# Substitutions in a minibinder against a MucR family regulator

The target was a MucR family transcriptional regulator from Alphaproteobacteria.

Target sequence: MIDTNEQTVLLEMTADIVSAFVSNNSIPASELPALISAIHGALNGVGSPAPTEPQDTIIRPNAAGIRKSITGDFLISFEDGKRYKSMKRSLALKGLTPAEYREKWGLPKDYPMVAPNYAAARSALAKSMGLGAGGRKSAQSTKTKASKTSPK

Starting binder sequence: SSAEEQAEAERELRRIAREHLREVRRLMRRLGYSRREIRRMLSVLSFLFSRALLLMIASDKDNDPANRFITAVVRFTRRIIRQFRRRLQ

The predicted pose of the binder on its target:
């Protein structure tokens, strides 16, 4: 008598953990079935009525609020109000992917996870370290009236 | 400052792990689970958090595979806690 919605959630969570585990190659394959069984058994052992999926009850920002959250030097997180140059790790610690964060807060699908000036600085550093074939892709968004340097 | 951000993230993950493991133990005791069942659950969760911490230490903060694993572990333990709390209501 298990709720179909709860079973789906359990399977998805189990698959997410196993997939991430395999991607990092941090456990012998022989231990993986036991880990999967332990995770799935732990979730089934809870035995309560399936929680309804959380309804979205948060106050989403309007377009002006979204614009204000992006500055050249940092992003302001809607989760905690703090400033970040890169949000990926802070979202991970909150249990959110970038896609989930955008969906939760009604953000554009192209909402950045890295502040523009930080992204440019990282690209410039990578280029100065001699990335070879990949160096052409950097600094595309920094074009101004300034002349381009062409290696020829 | 990048070393400071990394150290802060490591401290936060350790804090989350301790808080979540303590809460799971507390809830399972109140729900009447045996000592063996509790030990097995905490062993699994401790293992997952240990692996998440190792990945955090070994990876850049923008490393997508590491961030996906950390996300999955935090979400998994939070779901367990939520489900146990609902059983006690």
């Amino acid at each position: 008598m298990i709720d179909t919605n709860e079973q789906t959630v359990l399977l998805e969570m189990t698959a997410d953990i196993v997939s991430a585990f395999v991607s990092n190659n941090s456990i012998p394959a022989s231990e993986l079935p036991a880990l999967i069984s332990a995770i799935h058994g732990a979730l089934n052992g809870v035995g309560s009525p399936a929680p309804t999926e959380p309804q979205d009850t948060i106050i989403r920002p309007n377009a002006a609020g979204i614009r204000k959250s992006i500055t050249g030097d940092f992003l302001i997180s809607f989760e905690d109000g703090k400033r970040y140059k890169s949000m990926k790790r802070s979202l991970a610690l909150k249990g959110l992917t970038p896609a989930e964060y955008r969906e939760k807060w009604g953000l554009p699908k192209d909402y950045p996870m890295v502040a523009p000036n930080y992204a440019a600085a990282r690209s410039a550093l990578a280029k100065s370290m001699g990335l070879g074939a990949g160096g052409r892709k950097s600094a595309q968004s920094t074009k101004t009236k300034a002349s381009k340097t062409s290696p020829k | 400052s990048s070393a400071e951000e990394q150290a802060e993230a490591e401290r936060e993950l350790r804090r989350i792990a301790r808080e979540h493991l303590r809460e799971v133990r507390r809830l399972m005791r109140r729900l009447g689970y045996s000592r063996r069942e509790i030990r097995r659950m905490l062993s699994v969760l401790s293992f997952l958090f240990s692996r998440a911490l190792l990945l955090m230490i070994a990876s850049d903060k923008d490393n997508d595979p590491a961030n996906r694993f950390i996300t999955a572990v935090v979400r998994f333990t939070r779901r367990i806690i939520r489900q146990f709390r609902r059983r006690l209501q």

All structures and binding outcomes described here were predicted by computation, and none was measured.

## Variant 1: M56I/K61P

In the starting binder, M56 on helix 2 lay against target R89 and L93. K61, in the following loop, touched target R89 and hydrogen-bonded to Y118. The pair was expected to enhance affinity greatly, and the variant became the incumbent.

I56 kept the R89 contact, while P61 only grazed the target. Elsewhere, binder I70 gained target L93, and binder R75 bonded to the backbone of target G95. Proline may have stiffened the loop and helped seat helix 3, though either substitution could have been responsible.

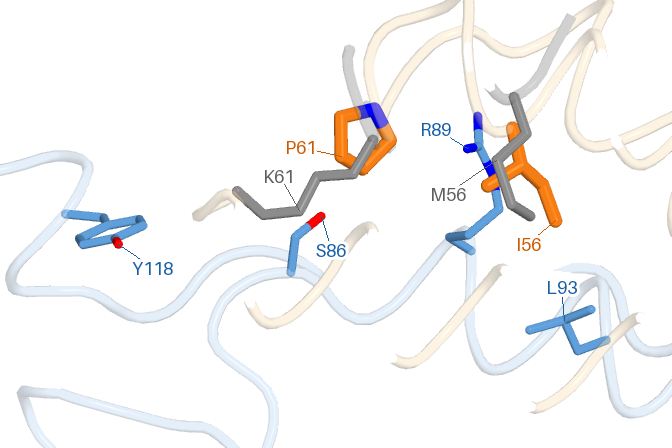
K61P and M56I beside target S86, R89, L93 and Y118, with old side chains gray, new ones orange and target residues blue. Throughout, dashed lines are the polar contacts of just the one model drawn; the discussion ignores those that don't recur across predictions.

## Variant 2: M28R/Q83M

M28 on helix 1 had no stable target contact, and Q83 on helix 3 rested on target V46 and S48. Predicted affinity was essentially unchanged, so the incumbent stayed. R28 bonded to the backbone of target A42, and M83 met target E6, L10 and V46, but these contacts brought no net benefit.

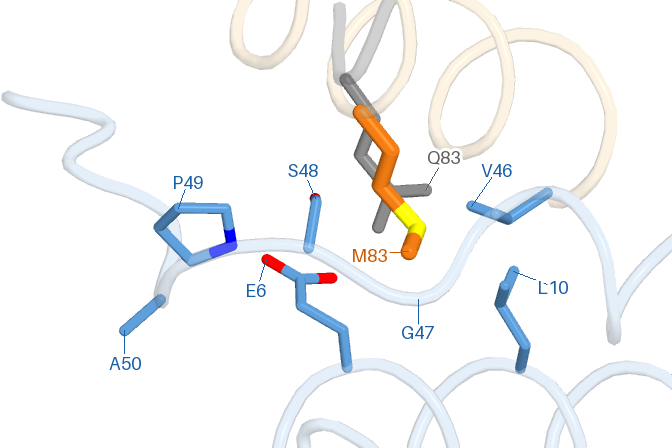
Q83M with target E6, L10, V46 and S48.

## Variant 3: V74W/R87F

On helix 3, V74 sat against target L93 and G95, and R87 hydrogen-bonded to the backbone of target V46. Replacing both was expected to reduce affinity sharply.

W74 touched target K94 and G95 and bonded to the L93 backbone, but F87 found no lasting partner. Binder T71 lost target A92, and binder R78 lost its bond to target K94. The bulky indole may have displaced its neighbours, while phenylalanine could not supply arginine's hydrogen bond.

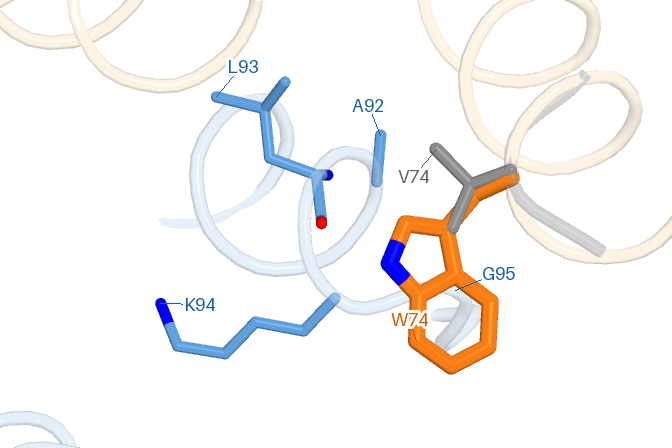
V74W near target A92 through G95, with the old binder overlaid on the new pose.

## Variant 4: D60N/R79E

Loop residue D60 bonded through its backbone to target R89, and R79 on helix 3 leaned on target M13. Expected affinity stayed about level, and neither substitution was kept. Both contacts survived, plausibly because neither a backbone bond nor contact with methionine requires a particular charge.

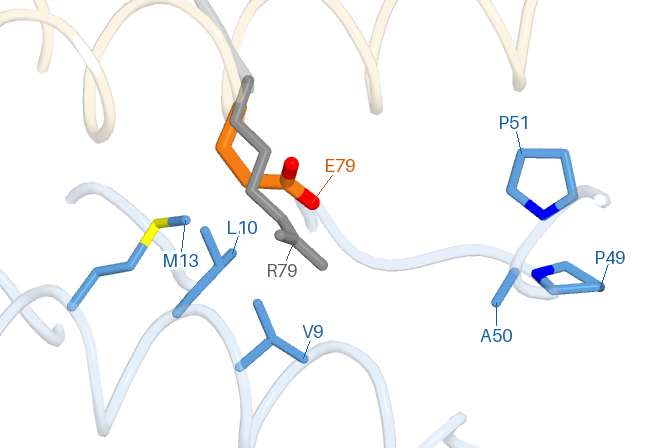
R79E with target V9, L10, M13 and P49.

## Variant 5: E5V/N67W/R68K

E5 on helix 1 bonded to the backbone of target K85. On helix 3, N67 nestled among target K88, R89 and A92, hydrogen-bonding to R89, while R68 brushed target A20. A large reduction in affinity was expected.

The binder could not be placed reliably, leaving no new contacts to read. Tryptophan may have been too large for the asparagine's site, but it was not tested alone.

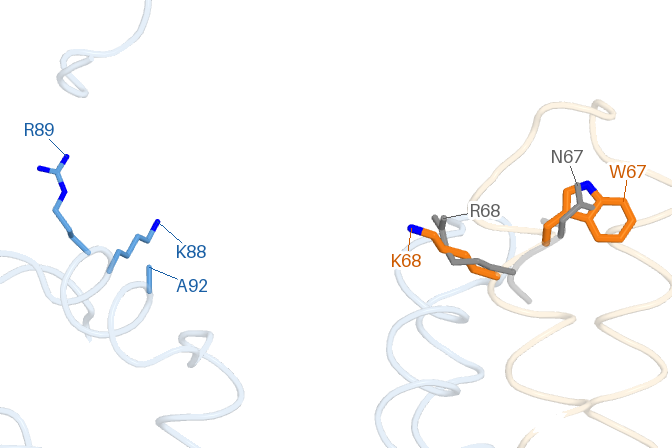
N67W and R68K with target K88, R89 and A92.

## Variant 6: V44E/L48A

On helix 2, V44 contacted target I39 and A42, and L48 lightly touched target I17 and I39. Predicted affinity fell steeply, and no dependable binding arrangement emerged. Putting a carboxylate against this nonpolar surface while shortening the nearby leucine probably weakened the hydrophobic fit.

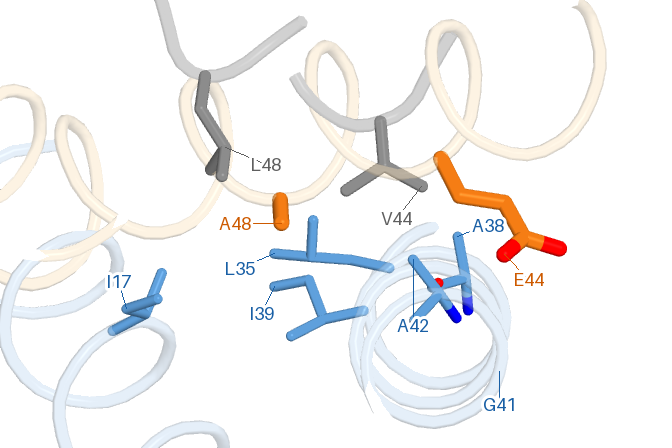
V44E and L48A overlaid on the earlier pose, near target I17, A38, I39 and A42.

## Variant 7: I56K/R86K

I56 on helix 2 lay against target R89, whereas R86 on helix 3 only skimmed target A50 and P51. The two lysines were expected to reduce affinity severely, and the binder's position became uncertain. Repulsion between K56 and target R89 was a plausible cause, although R86K could have contributed.

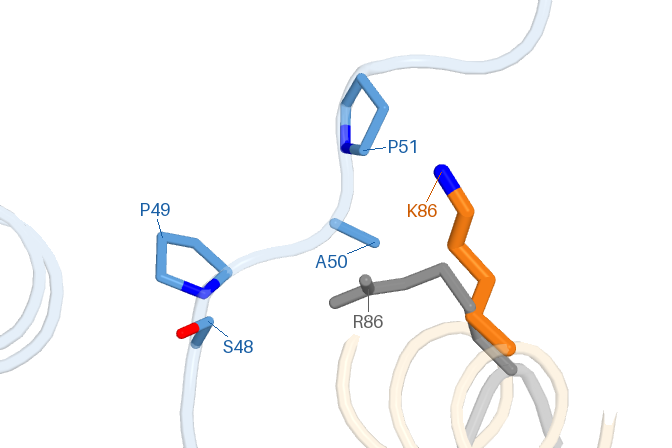
R86K beside target S48, P49, A50 and P51.

## Variant 8: R51T/R75L

R51 on helix 2 touched target F21 and hydrogen-bonded to N25. R75 on helix 3 lay on target G95, bonded to its backbone and formed a salt bridge with E100. This variant was expected to reduce affinity and was set aside.

T51 and L75 still reached target F21 and G95 respectively, and binder F69 gained target I17. Both arginines' polar bonds were gone, however, which likely outweighed the added packing.

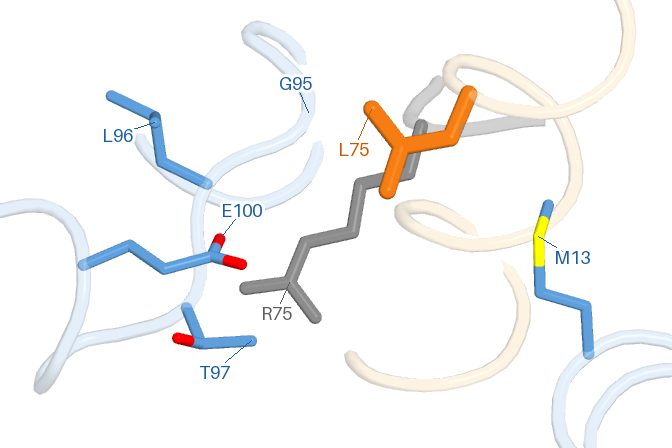
R75L with target M13, G95 and E100.

## Variant 9: D62M/N63R/I80V

In the loop before helix 3, D62 hydrogen-bonded to target S86 and N63 grazed target N24. I80, on the helix itself, contacted target V46. Expected affinity dropped far below the incumbent's, with no trustworthy model of the complex. Losing the aspartate's hydrogen bond and trimming a hydrophobic contact could both have mattered.

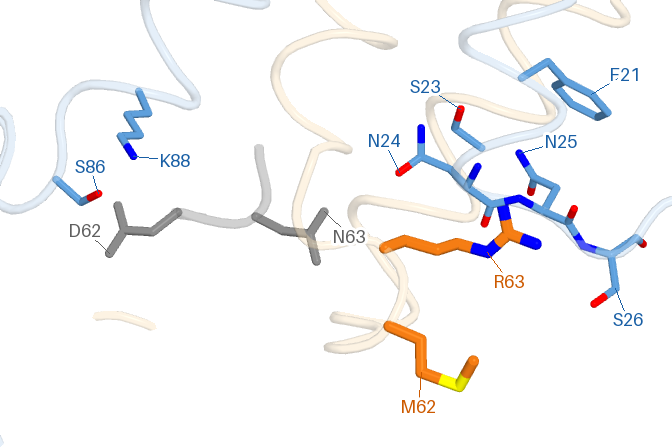
D62M and N63R overlaid on the earlier pose, near target N24, S86 and K88.

## Variant 10: M28R/T77S

Neither M28 on helix 1 nor T77 on helix 3 touched the target consistently. Together the substitutions were expected to enhance affinity, and both entered the incumbent.

The binder shifted, but neither new residue made a stable contact, so the contacts did not explain the gain. M28R had been neutral alongside Q83M, which hinted at a role for T77S without isolating it.

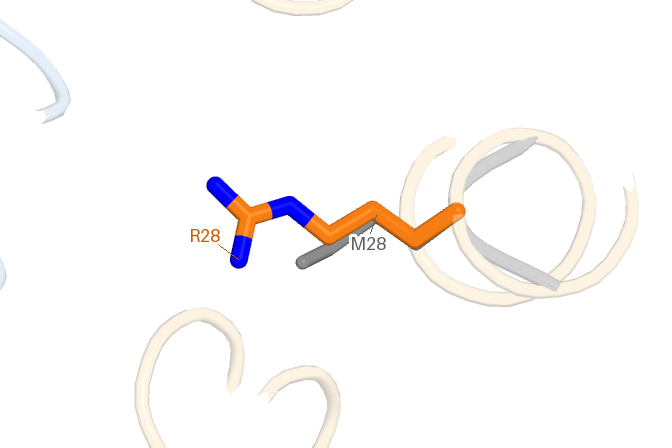
M28R with the old binder overlaid on the new pose and no target residue near enough to draw.

## Variant 11: S2P/L55A

S2 at the start of helix 1 made glancing contact with target Y118, as did L55 on helix 2 with target R89. Predicted affinity rose, making this the incumbent.

P2 settled against target K85 and Y118, while A55 stayed marginal. In the shifted pose, binder A9 met target R89, and binder R28 bonded to the backbones of target A42 and N44. Proline often packs well against aromatic rings, and the smaller alanine may have allowed the movement.

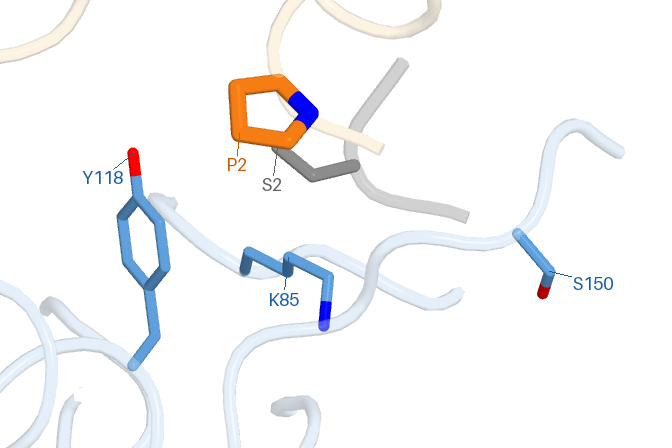
S2P with target K85, Y118 and S150.

## Variant 12: L13M/F76I

Binder L13 on helix 1 touched target L93, and F76 on helix 3 sat among target M13, I17, I39 and L43. The pair was expected to reduce affinity drastically, and no reliable pose was found. Isoleucine probably could not span the hydrophobic patch that the phenyl ring had covered, though the effect of L13M was not separated.

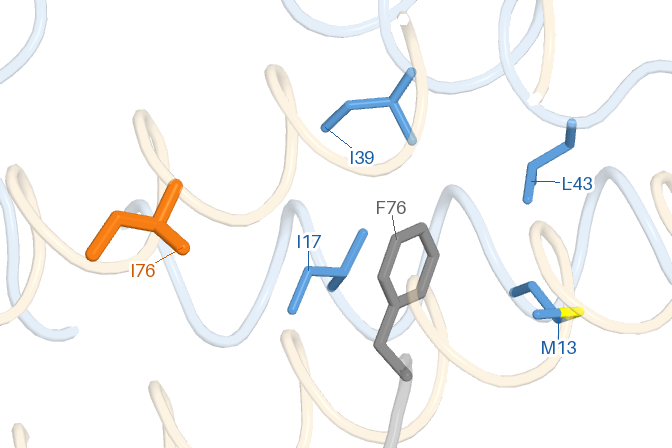
F76I overlaid on the earlier pose among target M13, I17, I39 and L43.

## Variant 13: E12H/S59A

Binder E12 on helix 1 rested on target L93, and loop residue S59 hydrogen-bonded to target R89. No appreciable change in affinity was expected, and the incumbent was retained.

H12 kept the L93 contact, while A59 only brushed R89. Binder A9, R79 and I80 also lost contacts, suggesting that these and the serine's bond were dispensable or compensated for.

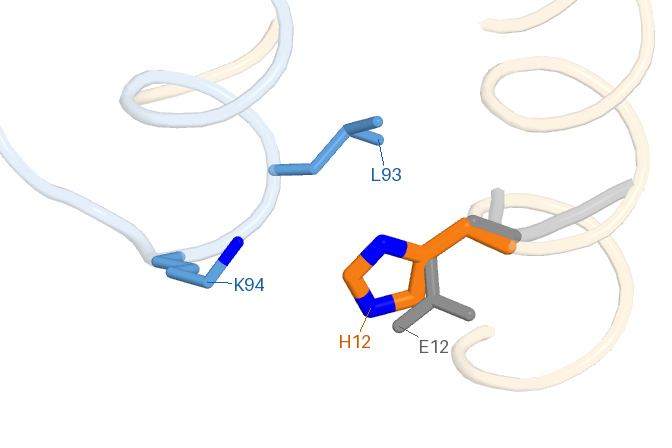
Binder E12H beside target L93 and K94.

## Variant 14: I56V/T71K

I56 on helix 2 contacted target R89, and T71 on helix 3 fitted against target A92, G95 and L96. These substitutions were expected to reduce affinity.

Neither new residue held a target contact. The binder moved, its Y33 meeting target G95 while its P2 and E5 lost contacts with target Y84, K85 and Y118. Valine may have been too short, and lysine too long for threonine's close fit.

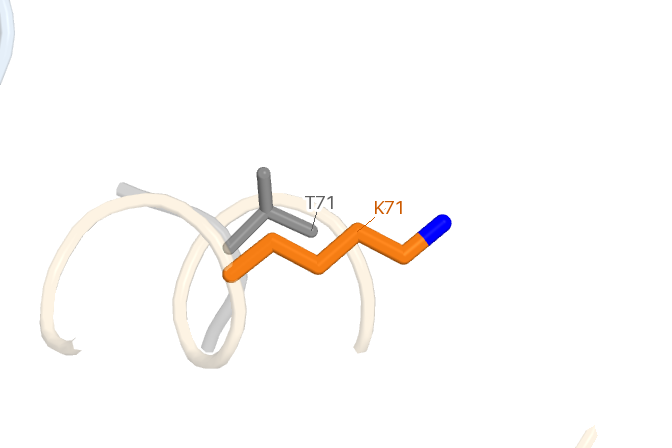
T71K with the old binder overlaid on the new pose and no target residue within drawing range.

## Variant 15: F69T/T71M

On helix 3, F69 covered target A20, F21 and N24, while T71 met target A92, G95 and L96. A large loss of affinity was predicted.

T69 touched target F21 and N25, and M71 had no stable partner. The altered pose brought binder L48 onto target I39 and binder V73 onto target F21, but cost contacts at binder P2 and E5. Removing the ring and lengthening residue 71 may both have unseated the helix.

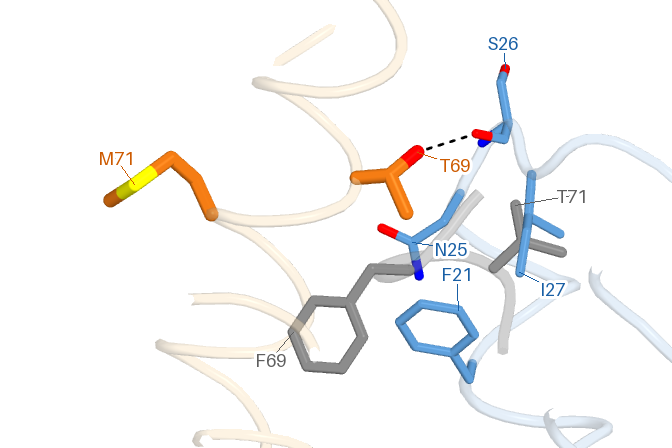
F69T and T71M with target F21, N25, S26 and I27, the old binder overlaid on the new pose.

## Variant 16: Y33F/R79S/Q83M

Loop residue Y33 touched target N44 and bonded to its backbone. On helix 3, R79 formed a salt bridge with target E12 and lay on M13, while Q83 touched target V46 and bonded to the S48 backbone. The combination was expected to enhance affinity and became the incumbent.

F33 rested on target G45, S79 grazed target M13, and M83 spread across target M13, V46, S48 and P49. Binder E5, R40 and I80 lost contacts. Methionine may have taken over packing on M13 once residue 79 was shortened, which would fit the neutral result when Q83M appeared with R79 intact. No variant isolated that effect.

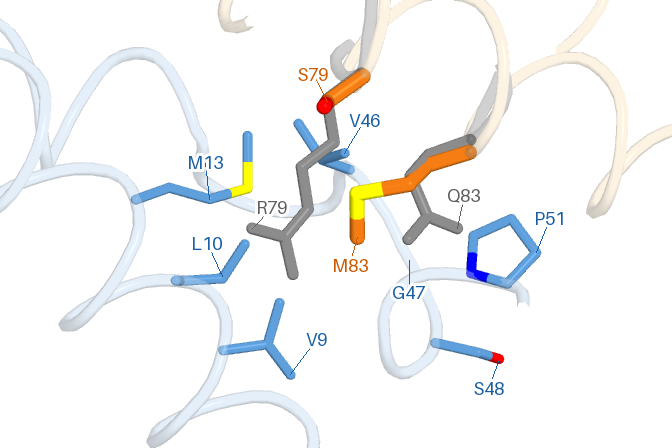
Q83M and R79S with target M13, V46 and S48.

## Variant 17: E37L/R68V

E37 on helix 2 had no lasting target contact. R68 on helix 3 by now hydrogen-bonded to target S19 and S23 and lay against A20. The changes were expected to reduce affinity strongly.

Neither replacement engaged the target, and the binder shifted, losing contacts at its F33, R40 and V44. Valine's inability to make arginine's hydrogen bonds seemed the likelier cause, though E37L could have acted indirectly.

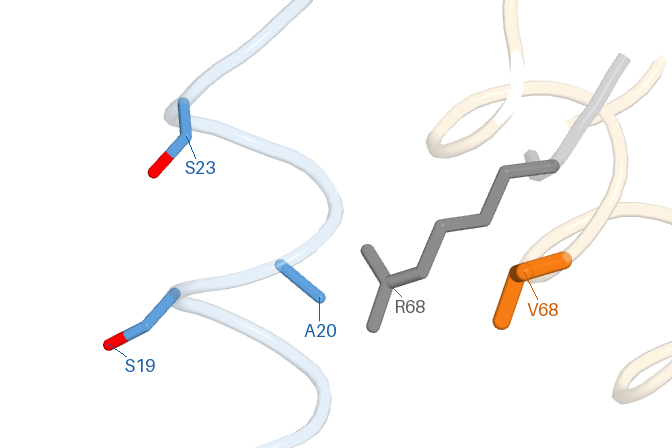
R68V with target S19, A20 and S23.

## Variant 18: E8D/F69M/R75Y

E8 on helix 1 skimmed target K82. On helix 3, F69 lay across target A20, F21 and N24, and R75 engaged target G95 and E100. Predicted affinity was much lower, and the complex could not be modelled with confidence. Loss of the ring at 69 and the salt bridge at 75 probably both hurt, in line with variants 15 and 8.

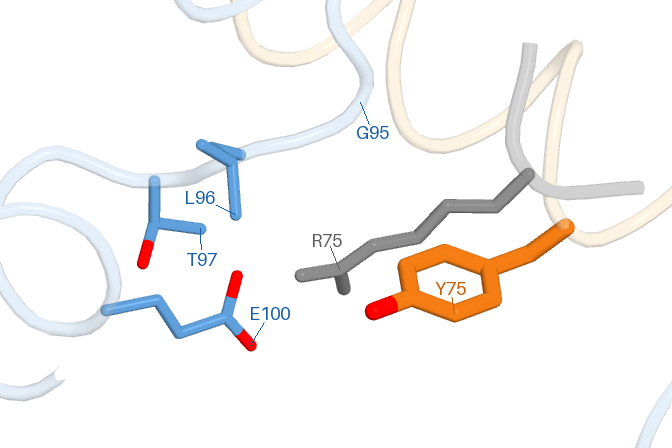
R75Y overlaid on the earlier pose, near target G95, L96, T97 and E100.

## The design carrying S2P/M28R/Y33F/L55A/M56I/K61P/T77S/R79S/Q83M

Variant 16 was the best overall. Its interface was modelled confidently, and its accumulated substitutions were expected to enhance affinity greatly over the start.

Final binder sequence: SPAEEQAEAERELRRIAREHLREVRRLRRRLGFSRREIRRMLSVLSFLFSRALLAIIASDPDNDPANRFITAVVRFSRSIIRMFRRRLQ

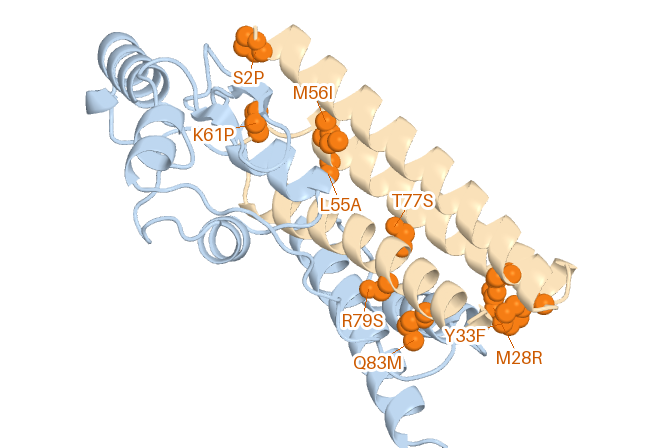
The final complex, with the target pale blue, the binder pale orange and side chains that differ from the start as orange spheres.

## What this target wants from a binder

The predictions favored a binder that bridged two target surfaces, although every variant combined substitutions, so single-position preferences remained inferences. Against the hydrophobic surface of target M13, I17, F21, I39 and L43, they favored aromatic F69 and F76, supported by nonpolar V44 and L48. Nearby, binder M83 with F33 and a small S79 suited the region around target G45 and V46.

Against target K88 through G95, they favored a close fit from moderately sized side chains: hydrophobic I56 and V74, compact T71 and hydrogen-bonding N67. Arginines at binder 51, 68 and 75 supplied polar links to target N25, to S19 and S23, and to G95 and E100, respectively, while binder D62 bonded to target S86. Prolines at binder 2 and 61 accompanied predicted gains, and positions 12, 59, 60 and 79 tolerated change.

The predictions argued against charge at binder 44, lysine at 56, larger side chains at 67, 71 or 74, and removal of the central phenylalanines or the arginines at 68 and 75.